# A nanobody interface on an Aha1-like domain from Bacteroidota

A tryptophan on a β-strand, together with nearby methionine, valine and phenylalanine side chains, gives this binding site a hydrophobic centre. Around it lie polar loops and a helix rich in charged residues. The target is an Activator of Hsp90 ATPase homologue 1/2-like C-terminal domain-containing protein from Bacteroidota, and the sequence used may be one domain of it.

Target sequence: MSEGKYVKQSYQFNASVADVWDALINPEKTRQYMFGCDPVTGWIPGEALDWVGAEDGITYVKGKLVQFDPPFIFSMTTYDPSAPIQDDYHVVGEYKLSHENGITTMEISQGDFSKVTNGDERFEEAKKSWKSAMEVFRKVVES

The binder is a nanobody of 113 residues.

Starting design: QVQLQESGGGLVQAGGSLRLSCAASGNISSIPSMGWYRQAPGKEREFVAAIDILALINYADSVKGRFTISRDNAKNTVYLQMNSLKPEDTAVYYCASVKRDYWGQGTQVTVSS

A model of the two together, with the target as the first chain:
């Protein structure tokens, strides 16, 4: 039985759920850990969510907002509109937040990489990339 | 402004391996897309591999399975691991952020039979 290929990581922050949530959706925050990109969307599930470079206005990643339940759940599909091969399936990224005793926990899930072109290599890169991004994210939310 | 600097080129026997590096400097903390292109004498520059945000990765058919692109975000560096090299891989290899039209100066890779 195939189990799929998902990156799953958990991070804890000494910050309120509101501050962690703001860093997920606020362009002034996302630019710091998402390569200078803004999430461009009307924040309505099912509608477009694009990642656009703040300095150049270029759309680097396209997708759809899948789930948006502030301040706890944010998930989206992602794909590269300029890729020479376009898969029918698009990888889903998801943040889930919870809060207890002054600590906010963020569960990150990204997949299914088994369903996309170059999925194994993308899976390994995604593990590294999240770790790297969350080091910056921590500084943003705990400052 | 951004500067891209390639390294790791050279002469290698067919079947061998090389690892190219591309270091980005200047105002570089926000380059979403990086890639490798190559140009053989008398030919047009062609796409080799690209890596984007959210782990989006693409390869040209001619290198898939032999070349691997990767990125070290802490060093703002992109790599191209080239295995099982063939004489037809001989070219100048350019690091690029094509969407922003930033290009390195190129590094020569020569694969001898």
């Amino acid at each position: 039985m195939s189990e799929g290929k998902y990156v799953k990581q958990s991070y804890q922050f000494n910050a309120s759920v509101a501050d962690v949530w703001d860093a997920l959706i606020n362009p002034e925050k996302t630019r710091q850990y998402m390569f200078g990109c803004d999430p461009v969307t009307g924040w309505i599930p099912g509608e477009a969510l694009d990642w656009v470079g703040a300095e150049d206005g270029i759309t680097y990643v396209k997708g759809k907002l899948v789930q948006f339940d502030p301040p706890f759940i944010f998930s989206m599909t992602t794909y590269d509109p300029s890729a020479p091969i376009q898969d029918d399936y698009h990888v889903v990224g998801e943040y889930k937040l919870s809060h207890e005793n002054g600590i906010t926990t963020m569960e990150i899930s990204q997949g299914d990489f088994s369903k996309v072109t170059n999925g194994d290599e993308r899976f390994e890169e995604a593990k590294k990339s999240w770790k790297s991004a969350m080091e910056v994210f921590r500084k943003v939310v705990e400052s | 402004q951004v500067q891209l600097q390639e390294s790791g080129g050279g002469l290698v026997q067919a079947g061998g391996s090389l690892r190219l590096s591309c270091a980005a400097s200047g105002n570089i903390s926000s380059i979403p897309s990086m890639g490798w292109y190559r140009q053989a004498p008398g030919k047009e520059r062609e796409f080799v591999a690209a890596i984007d945000i959210l782990a989006l990765i693409n390869y040209a058919d001619s290198v898939k399975g032999r070349f691997t692109i990767s990125r070290d975000n802490a060093k703002n560096t992109v790599y191209l691991q080239m295995n099982s090299l063939k004489p037809e891989d001989t070219a100048v290899y350019y690091c690029a952020s094509v969407k922003r039209d930033y290009w390195g100066q190129g590094t020569q890779v020569t694969v001898s039979s």

Residues are numbered sequentially along each chain, not by an antibody scheme. All structures and changes in binding described here come from computational prediction, with no laboratory measurement behind them.

In the starting model, the binder's CDR2 sets I53 and L54 against the tryptophan, target W51. CDR1 rests on target F35 and Y60, while CDR3 forms salt bridges with target D56 and D80. Each variant makes substitutions in the best design so far and is compared with it.

## The hydrophobic centre and the loop around target D80

The first variant combines I53F and L54F in CDR2 with V98R in CDR3, and is predicted to stabilize the complex. F53 keeps the isoleucine's contacts with target F35, C37, W51 and V61 and adds M34. F54 retains target M34, W51, V61 and T78, reaches M76 and W130, and hydrogen-bonds through its backbone to Q110. Where valine had no stable partner, R98 forms a salt bridge with target D80 and hydrogen bonds to S82 and the Y60 backbone. The rings plausibly fill the hydrophobic centre more fully, although this variant cannot apportion the credit. All three substitutions are carried forward.

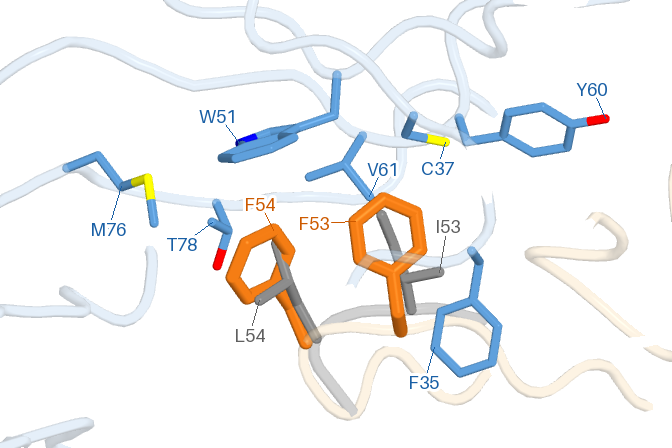
L54F and I53F near target F35, W51, V61 and M76, with old side chains in gray, new ones in orange and target residues in blue. Only one of the repeated predictions is pictured each time, with dashes for its possible hydrogen bonds; the text counts only contacts that most of the models share.

F54H is predicted to destabilize the complex strongly. Histidine still meets target M34 and W130 but loses W51, V61, M76 and T78, along with the bond to Q110. A smaller, polar ring appears to be a poor match for these largely nonpolar surroundings, and F54 stays.

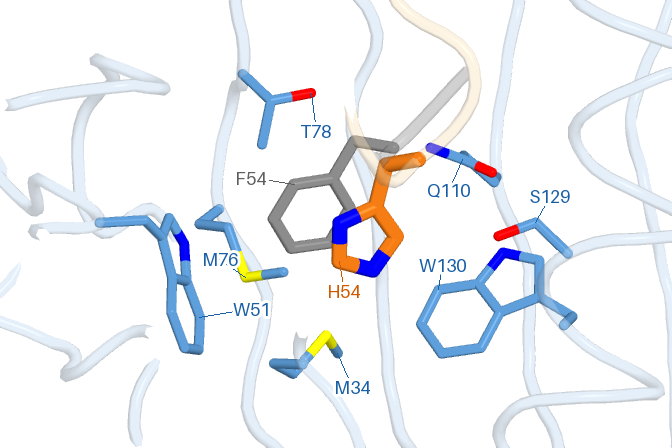
F54H among target M34, W51, M76 and W130.

With N58Y, further along CDR2, predicted stability is about the same. Tyrosine lies against target A83 and P84 as asparagine does, but gives up the hydrogen bond to D80. The larger side chain finds no new partner and is not adopted.

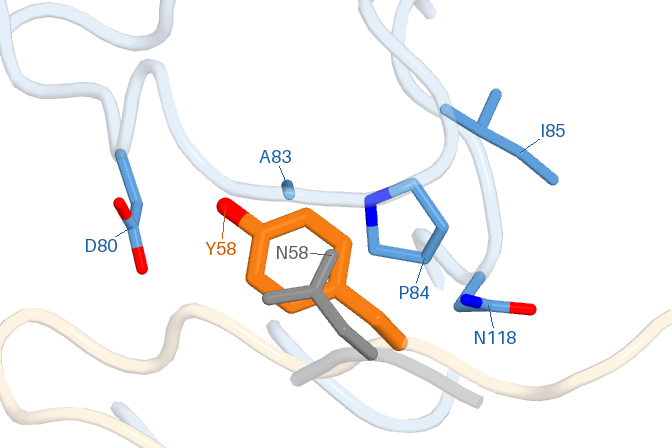
N58Y beside target D80, A83 and P84.

The CDR3 substitution R98F also makes little difference to the prediction. Phenylalanine holds none of the arginine's contacts, but the neighbouring binder K99 takes over the salt bridge to target D80 and the interactions with Y60. This compensation may explain why the loss is tolerated. The design keeps R98.

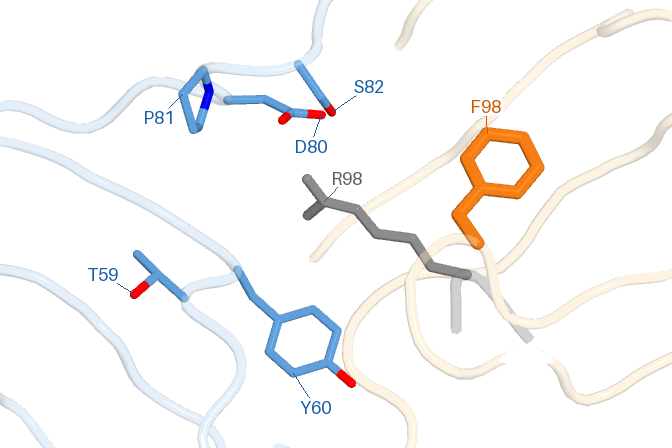
R98F near target Y60, D80 and S82.

## CDR1 and the length of CDR2

Together, S29M and S30W in CDR1 and I57Y in CDR2 are predicted to destabilize the complex severely. Beforehand, binder S29 shares a backbone hydrogen bond with target G36, and binder S30 only grazes the target. Binder I57 bonds through its backbone to target N118 and lies along E121, R122 and E125. The variant cannot be placed reliably on the target, so its contacts are unknown. Added bulk is a possible cause, but no single substitution can be blamed, and none is kept.

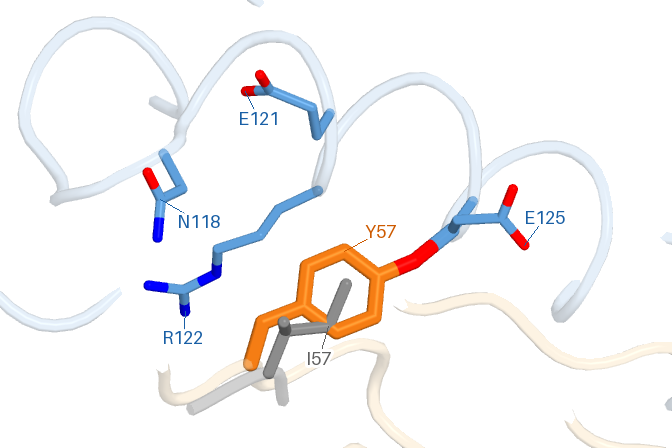
I57Y with target N118, E121, R122 and E125.

Enlarging a central ring by F53W is predicted to destabilize the complex. Tryptophan keeps target M34, F35 and W51 but loses C37 and V61, and binder F54 no longer bonds to target Q110. The double ring may be too large to settle where phenylalanine does, and F53 remains.

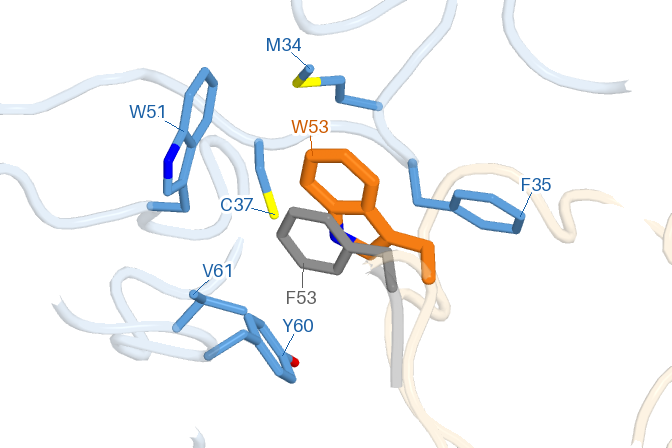
F53W among target M34, F35, C37, W51 and V61.

A large destabilization is predicted for the CDR2 combination L56D, I57Y and Y59S. D56 gains a hydrogen bond to target T78 and a salt bridge with R122, but surrenders the leucine's contacts with V61 and D80. Y57 loses the backbone bond to target N118 and the contacts with E121 and E125, while S59 lacks the tyrosine's hydrogen bond to target E121. The new polar interactions seem not to repay the lost packing and the cost of placing a charge beside the hydrophobic centre. The set is discarded.

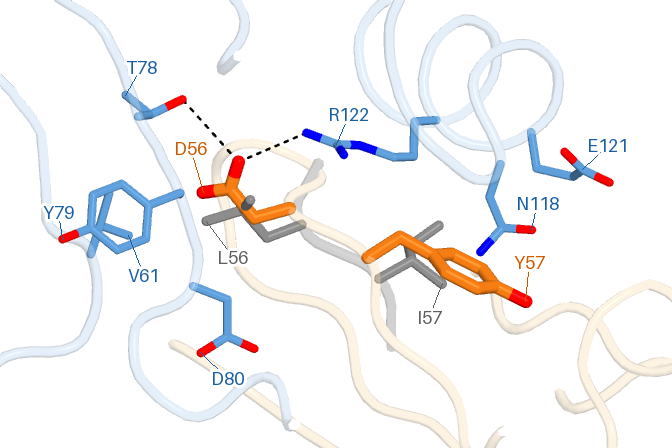
L56D and I57Y near target V61, T78, Y79, N118 and R122.

F54N is predicted to destabilize the complex greatly and is not retained. No dependable binding arrangement emerges, so the new contacts cannot be described. As with histidine, the likely difficulty is that a small polar group cannot replace a phenyl ring against target M34, W51, V61 and M76.

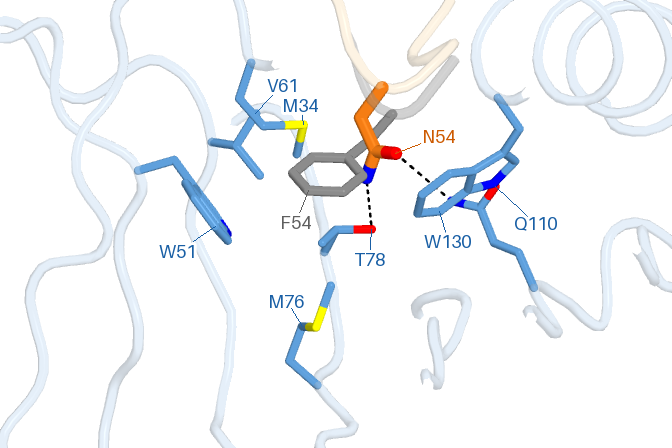
F54N among target M34, W51, V61 and M76.

In CDR1, P32L brings a sharp predicted destabilization. Leucine still touches target F35 and Y60 but not C37. Changes extend to CDR2, where F54 loses its bond to target Q110 and L56 its contact with target V61. Proline's compact, rigid ring may help both loops seat themselves, and it stays.

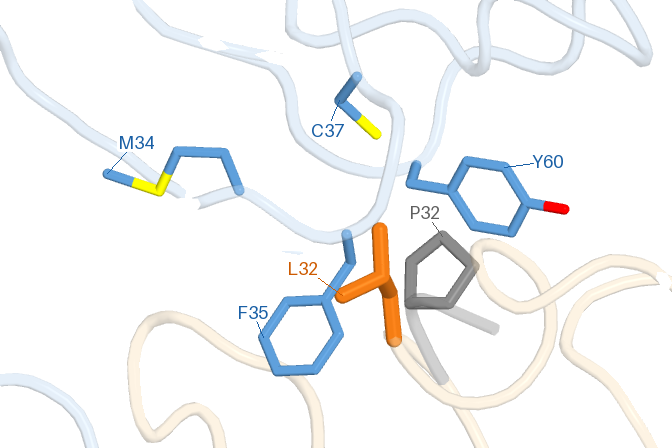
P32L beside target F35, C37 and Y60.

The variant carrying I31L and S33D in CDR1 and K99L in CDR3 is predicted to destabilize the complex. Binder position 31 remains marginal, and D33 meets target Y60 as serine does. L99 exchanges target D56 for Y60 while keeping I58, and binder R100 picks up a salt bridge with D56. The bond from binder F54 to target Q110 disappears. These shifts offer no clear explanation, and the substitutions are dropped.

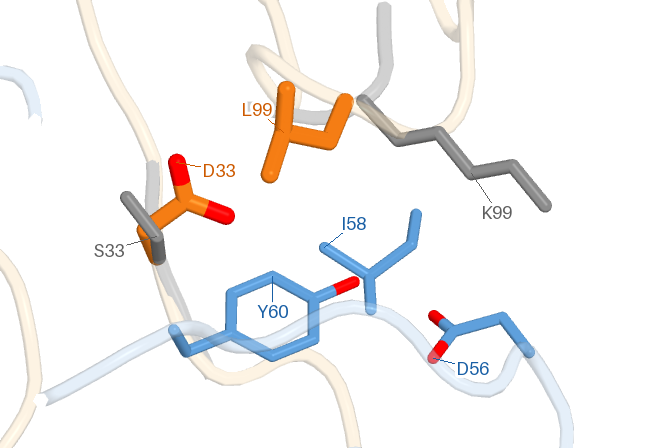
K99L and S33D with target D56, I58 and Y60.

## The rim around target Y60 and D80

D52N, in CDR2, is predicted to stabilize the complex. The binder's aspartate sits close to target D80, pairing two negative charges. Asparagine has nearly the same shape without the charge, and it hydrogen-bonds to the backbone of target Y60. Relief of repulsion is a likely reason for the gain. Elsewhere, binder N73 gains a bond to target S132, while the bonds from binder F54 to target Q110 and from binder R98 to target S82 lapse, suggesting that neither is essential. N52 joins the best design so far.

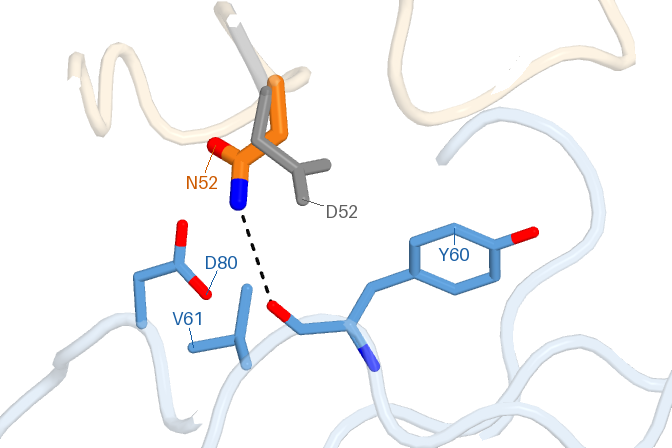
D52N near target Y60, V61 and D80.

At the same position, N52F is predicted to destabilize the complex. Phenylalanine leans on target D80 and cannot make the side-chain bond to Y60. The binder's framework also loses hydrogen bonds to target E125 and S132. Neutrality alone seems insufficient here, where a small polar group fits better, so N52 is kept.

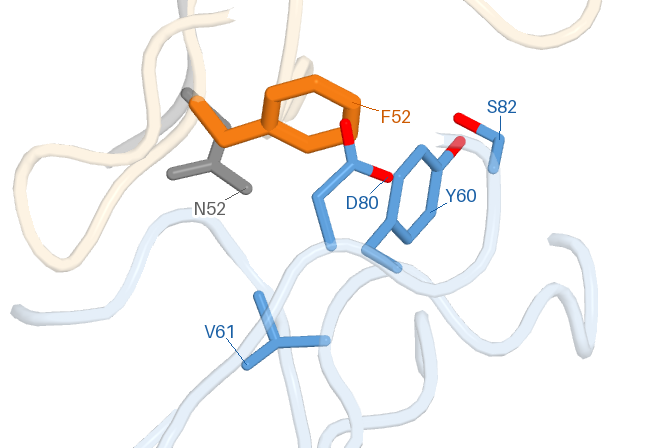
N52F near target Y60, D80 and S82.

S30F leaves predicted stability essentially unchanged. The CDR1 serine only brushes target F35, whereas phenylalanine rests against target E55. A ring beside this charged loop residue apparently adds little, and it is not taken up.

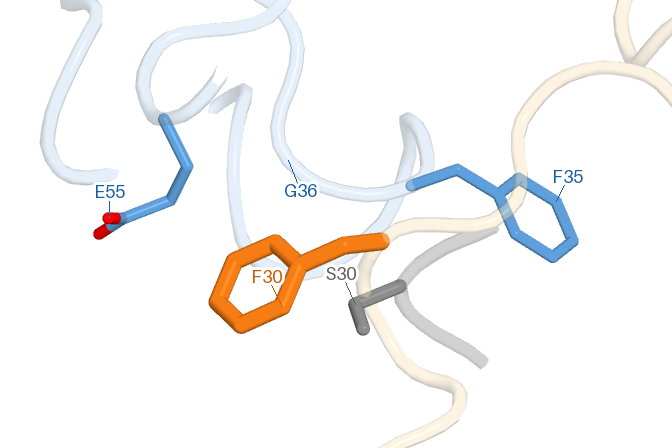
S30F with target F35, G36 and E55.

The reversion R98V is likewise predicted to be about neutral. Valine loses the salt bridge to target D80 and scarcely reaches Y60, and binder N52 no longer bonds to the Y60 backbone. R98 stays, but the result suggests that the first variant's gain comes mainly from the pair of phenylalanines. It also supports charge removal as the main benefit of D52N.

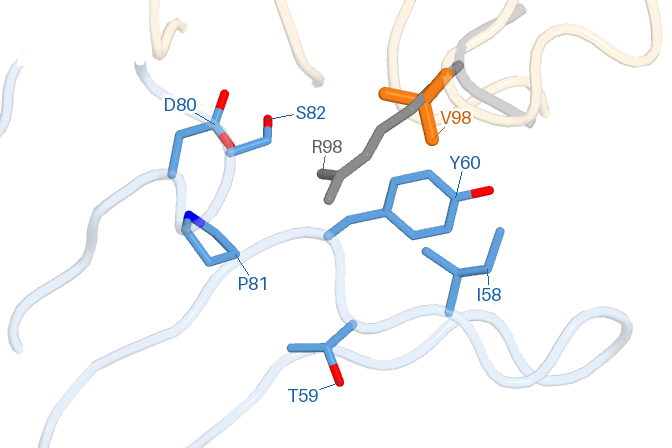
R98V beside target I58, Y60 and D80.

## CDR1 and CDR2, from the centre to the edges

Changing consecutive CDR2 residues by I51Y, N52Y and F53M is predicted to destabilize the complex. Y51 adds a hydrogen bond to target E125, Y52 bonds to target D80 in place of Y60, and M53 covers the phenylalanine's partners as well as target W51. However, the binder's framework residues R71 and N73 lose their bonds to target E125, K128 and S132. Bulk at position 52 may shift the framework away from the helix, as with N52F, though the effects cannot be separated. None of the substitutions is kept.

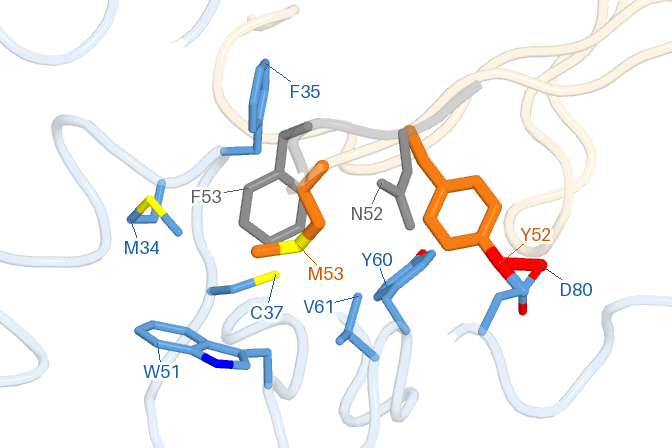
F53M and N52Y among target F35, W51, Y60 and D80.

For I31V and P32M in CDR1 combined with F54H in CDR2, the prediction is strong destabilization. V31 has no lasting contact, and M32 preserves the proline's partners. H54 again reaches only target M34 and W130, abandoning W51, V61, M76 and T78. Since F54H alone is very damaging in an earlier variant, it could account for this result. The variant is set aside.

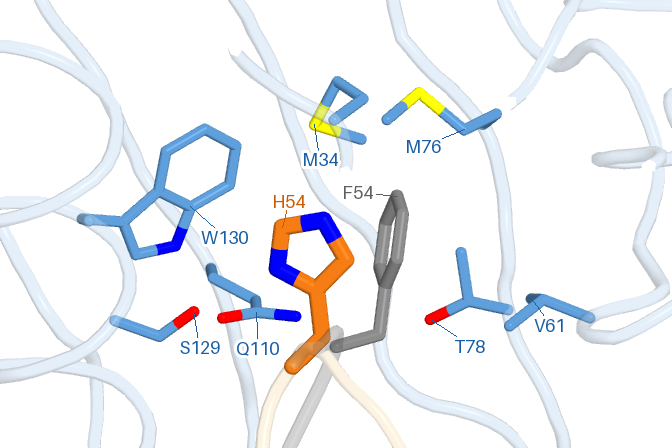
F54H with target M34, V61, M76, T78 and W130.

S30L, in CDR1, is predicted to stabilize the complex. Leucine trades a glancing contact with target F35 for equally light ones with E55 and Y60, which hardly explains the gain. Other binder residues do find partners: N27 hydrogen-bonds to target E55, I28 settles on target F35, and the F53 backbone bonds to target S129, although contacts with target S132 and D56 are lost. The benefit may be an indirect adjustment of the loop that phenylalanine at this position does not produce. L30 is carried forward.

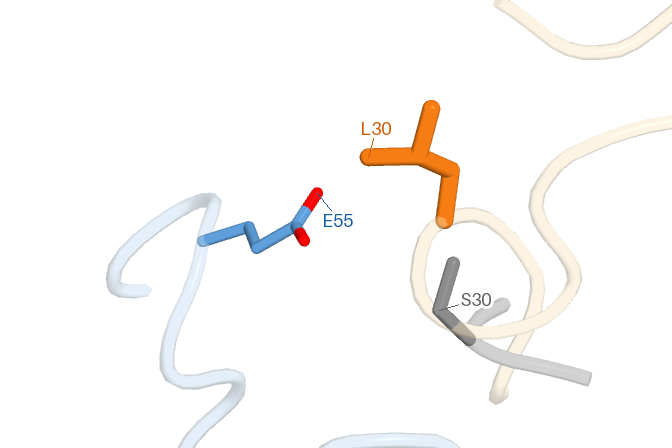
S30L near target E55, with the old binder laid onto the new pose.

At the start of CDR2, I51T is predicted to destabilize the complex. Isoleucine lies against target E125, whereas the shorter threonine makes no consistent contact. Binder I28 also leaves target F35, and binder N52 and F53 lose their bonds to target Y60 and S129, respectively. Isoleucine may both touch the helix and support the shape of CDR2, and it is retained.

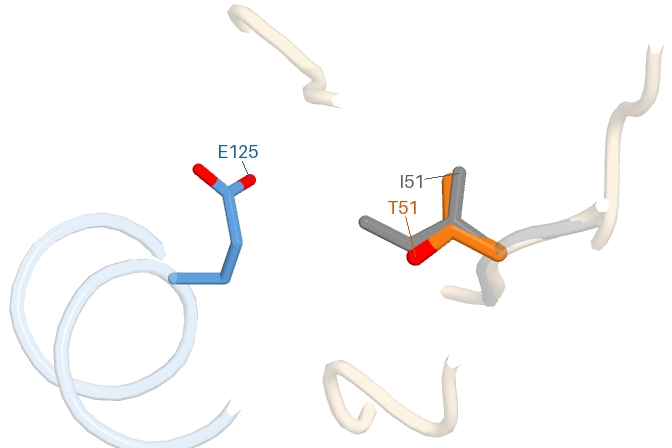
I51T beside target E125.

## The whole interface

The best design overall carries S30L, D52N, I53F, L54F and V98R. It is predicted to form a far more stable complex than the starting design, and its interface is modelled with confidence.

Final design: QVQLQESGGGLVQAGGSLRLSCAASGNISLIPSMGWYRQAPGKEREFVAAINFFALINYADSVKGRFTISRDNAKNTVYLQMNSLKPEDTAVYYCASRKRDYWGQGTQVTVSS

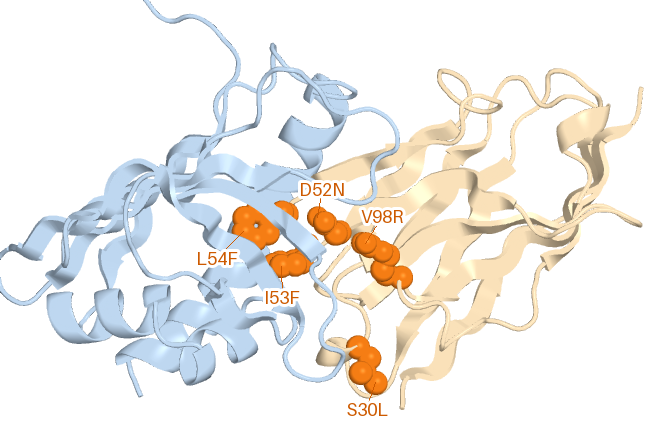
The final complex, with the target in pale blue, the binder in pale orange and the side chains that differ from the start as orange spheres.

The predictions favor a binder whose CDR2 fills the hydrophobic centre formed by target M34, F35, W51, V61 and M76. Phenylalanine is the preferred residue among those tried at binder positions 53 and 54. Tryptophan at 53 is unfavorable, and histidine or asparagine at 54 much more so. Position 52, close to target D80, is best served by a small, neutral, polar side chain, with both negative charge and aromatic bulk to be avoided.

Around this core, the predictions favor keeping binder I51 against the helix and binder P32 against target F35, C37 and Y60. They also support keeping binder L56, I57 and Y59, although these are changed only in combinations. Leucine is favored at position 30, probably through its effect on neighbouring residues, while positions 58 and 98 tolerate the replacements tried. Across these variants, a new hydrogen bond or salt bridge is by itself a poor guide to predicted stability. The favored designs combine close nonpolar packing at the centre with a rim that avoids placing an acid beside target D80.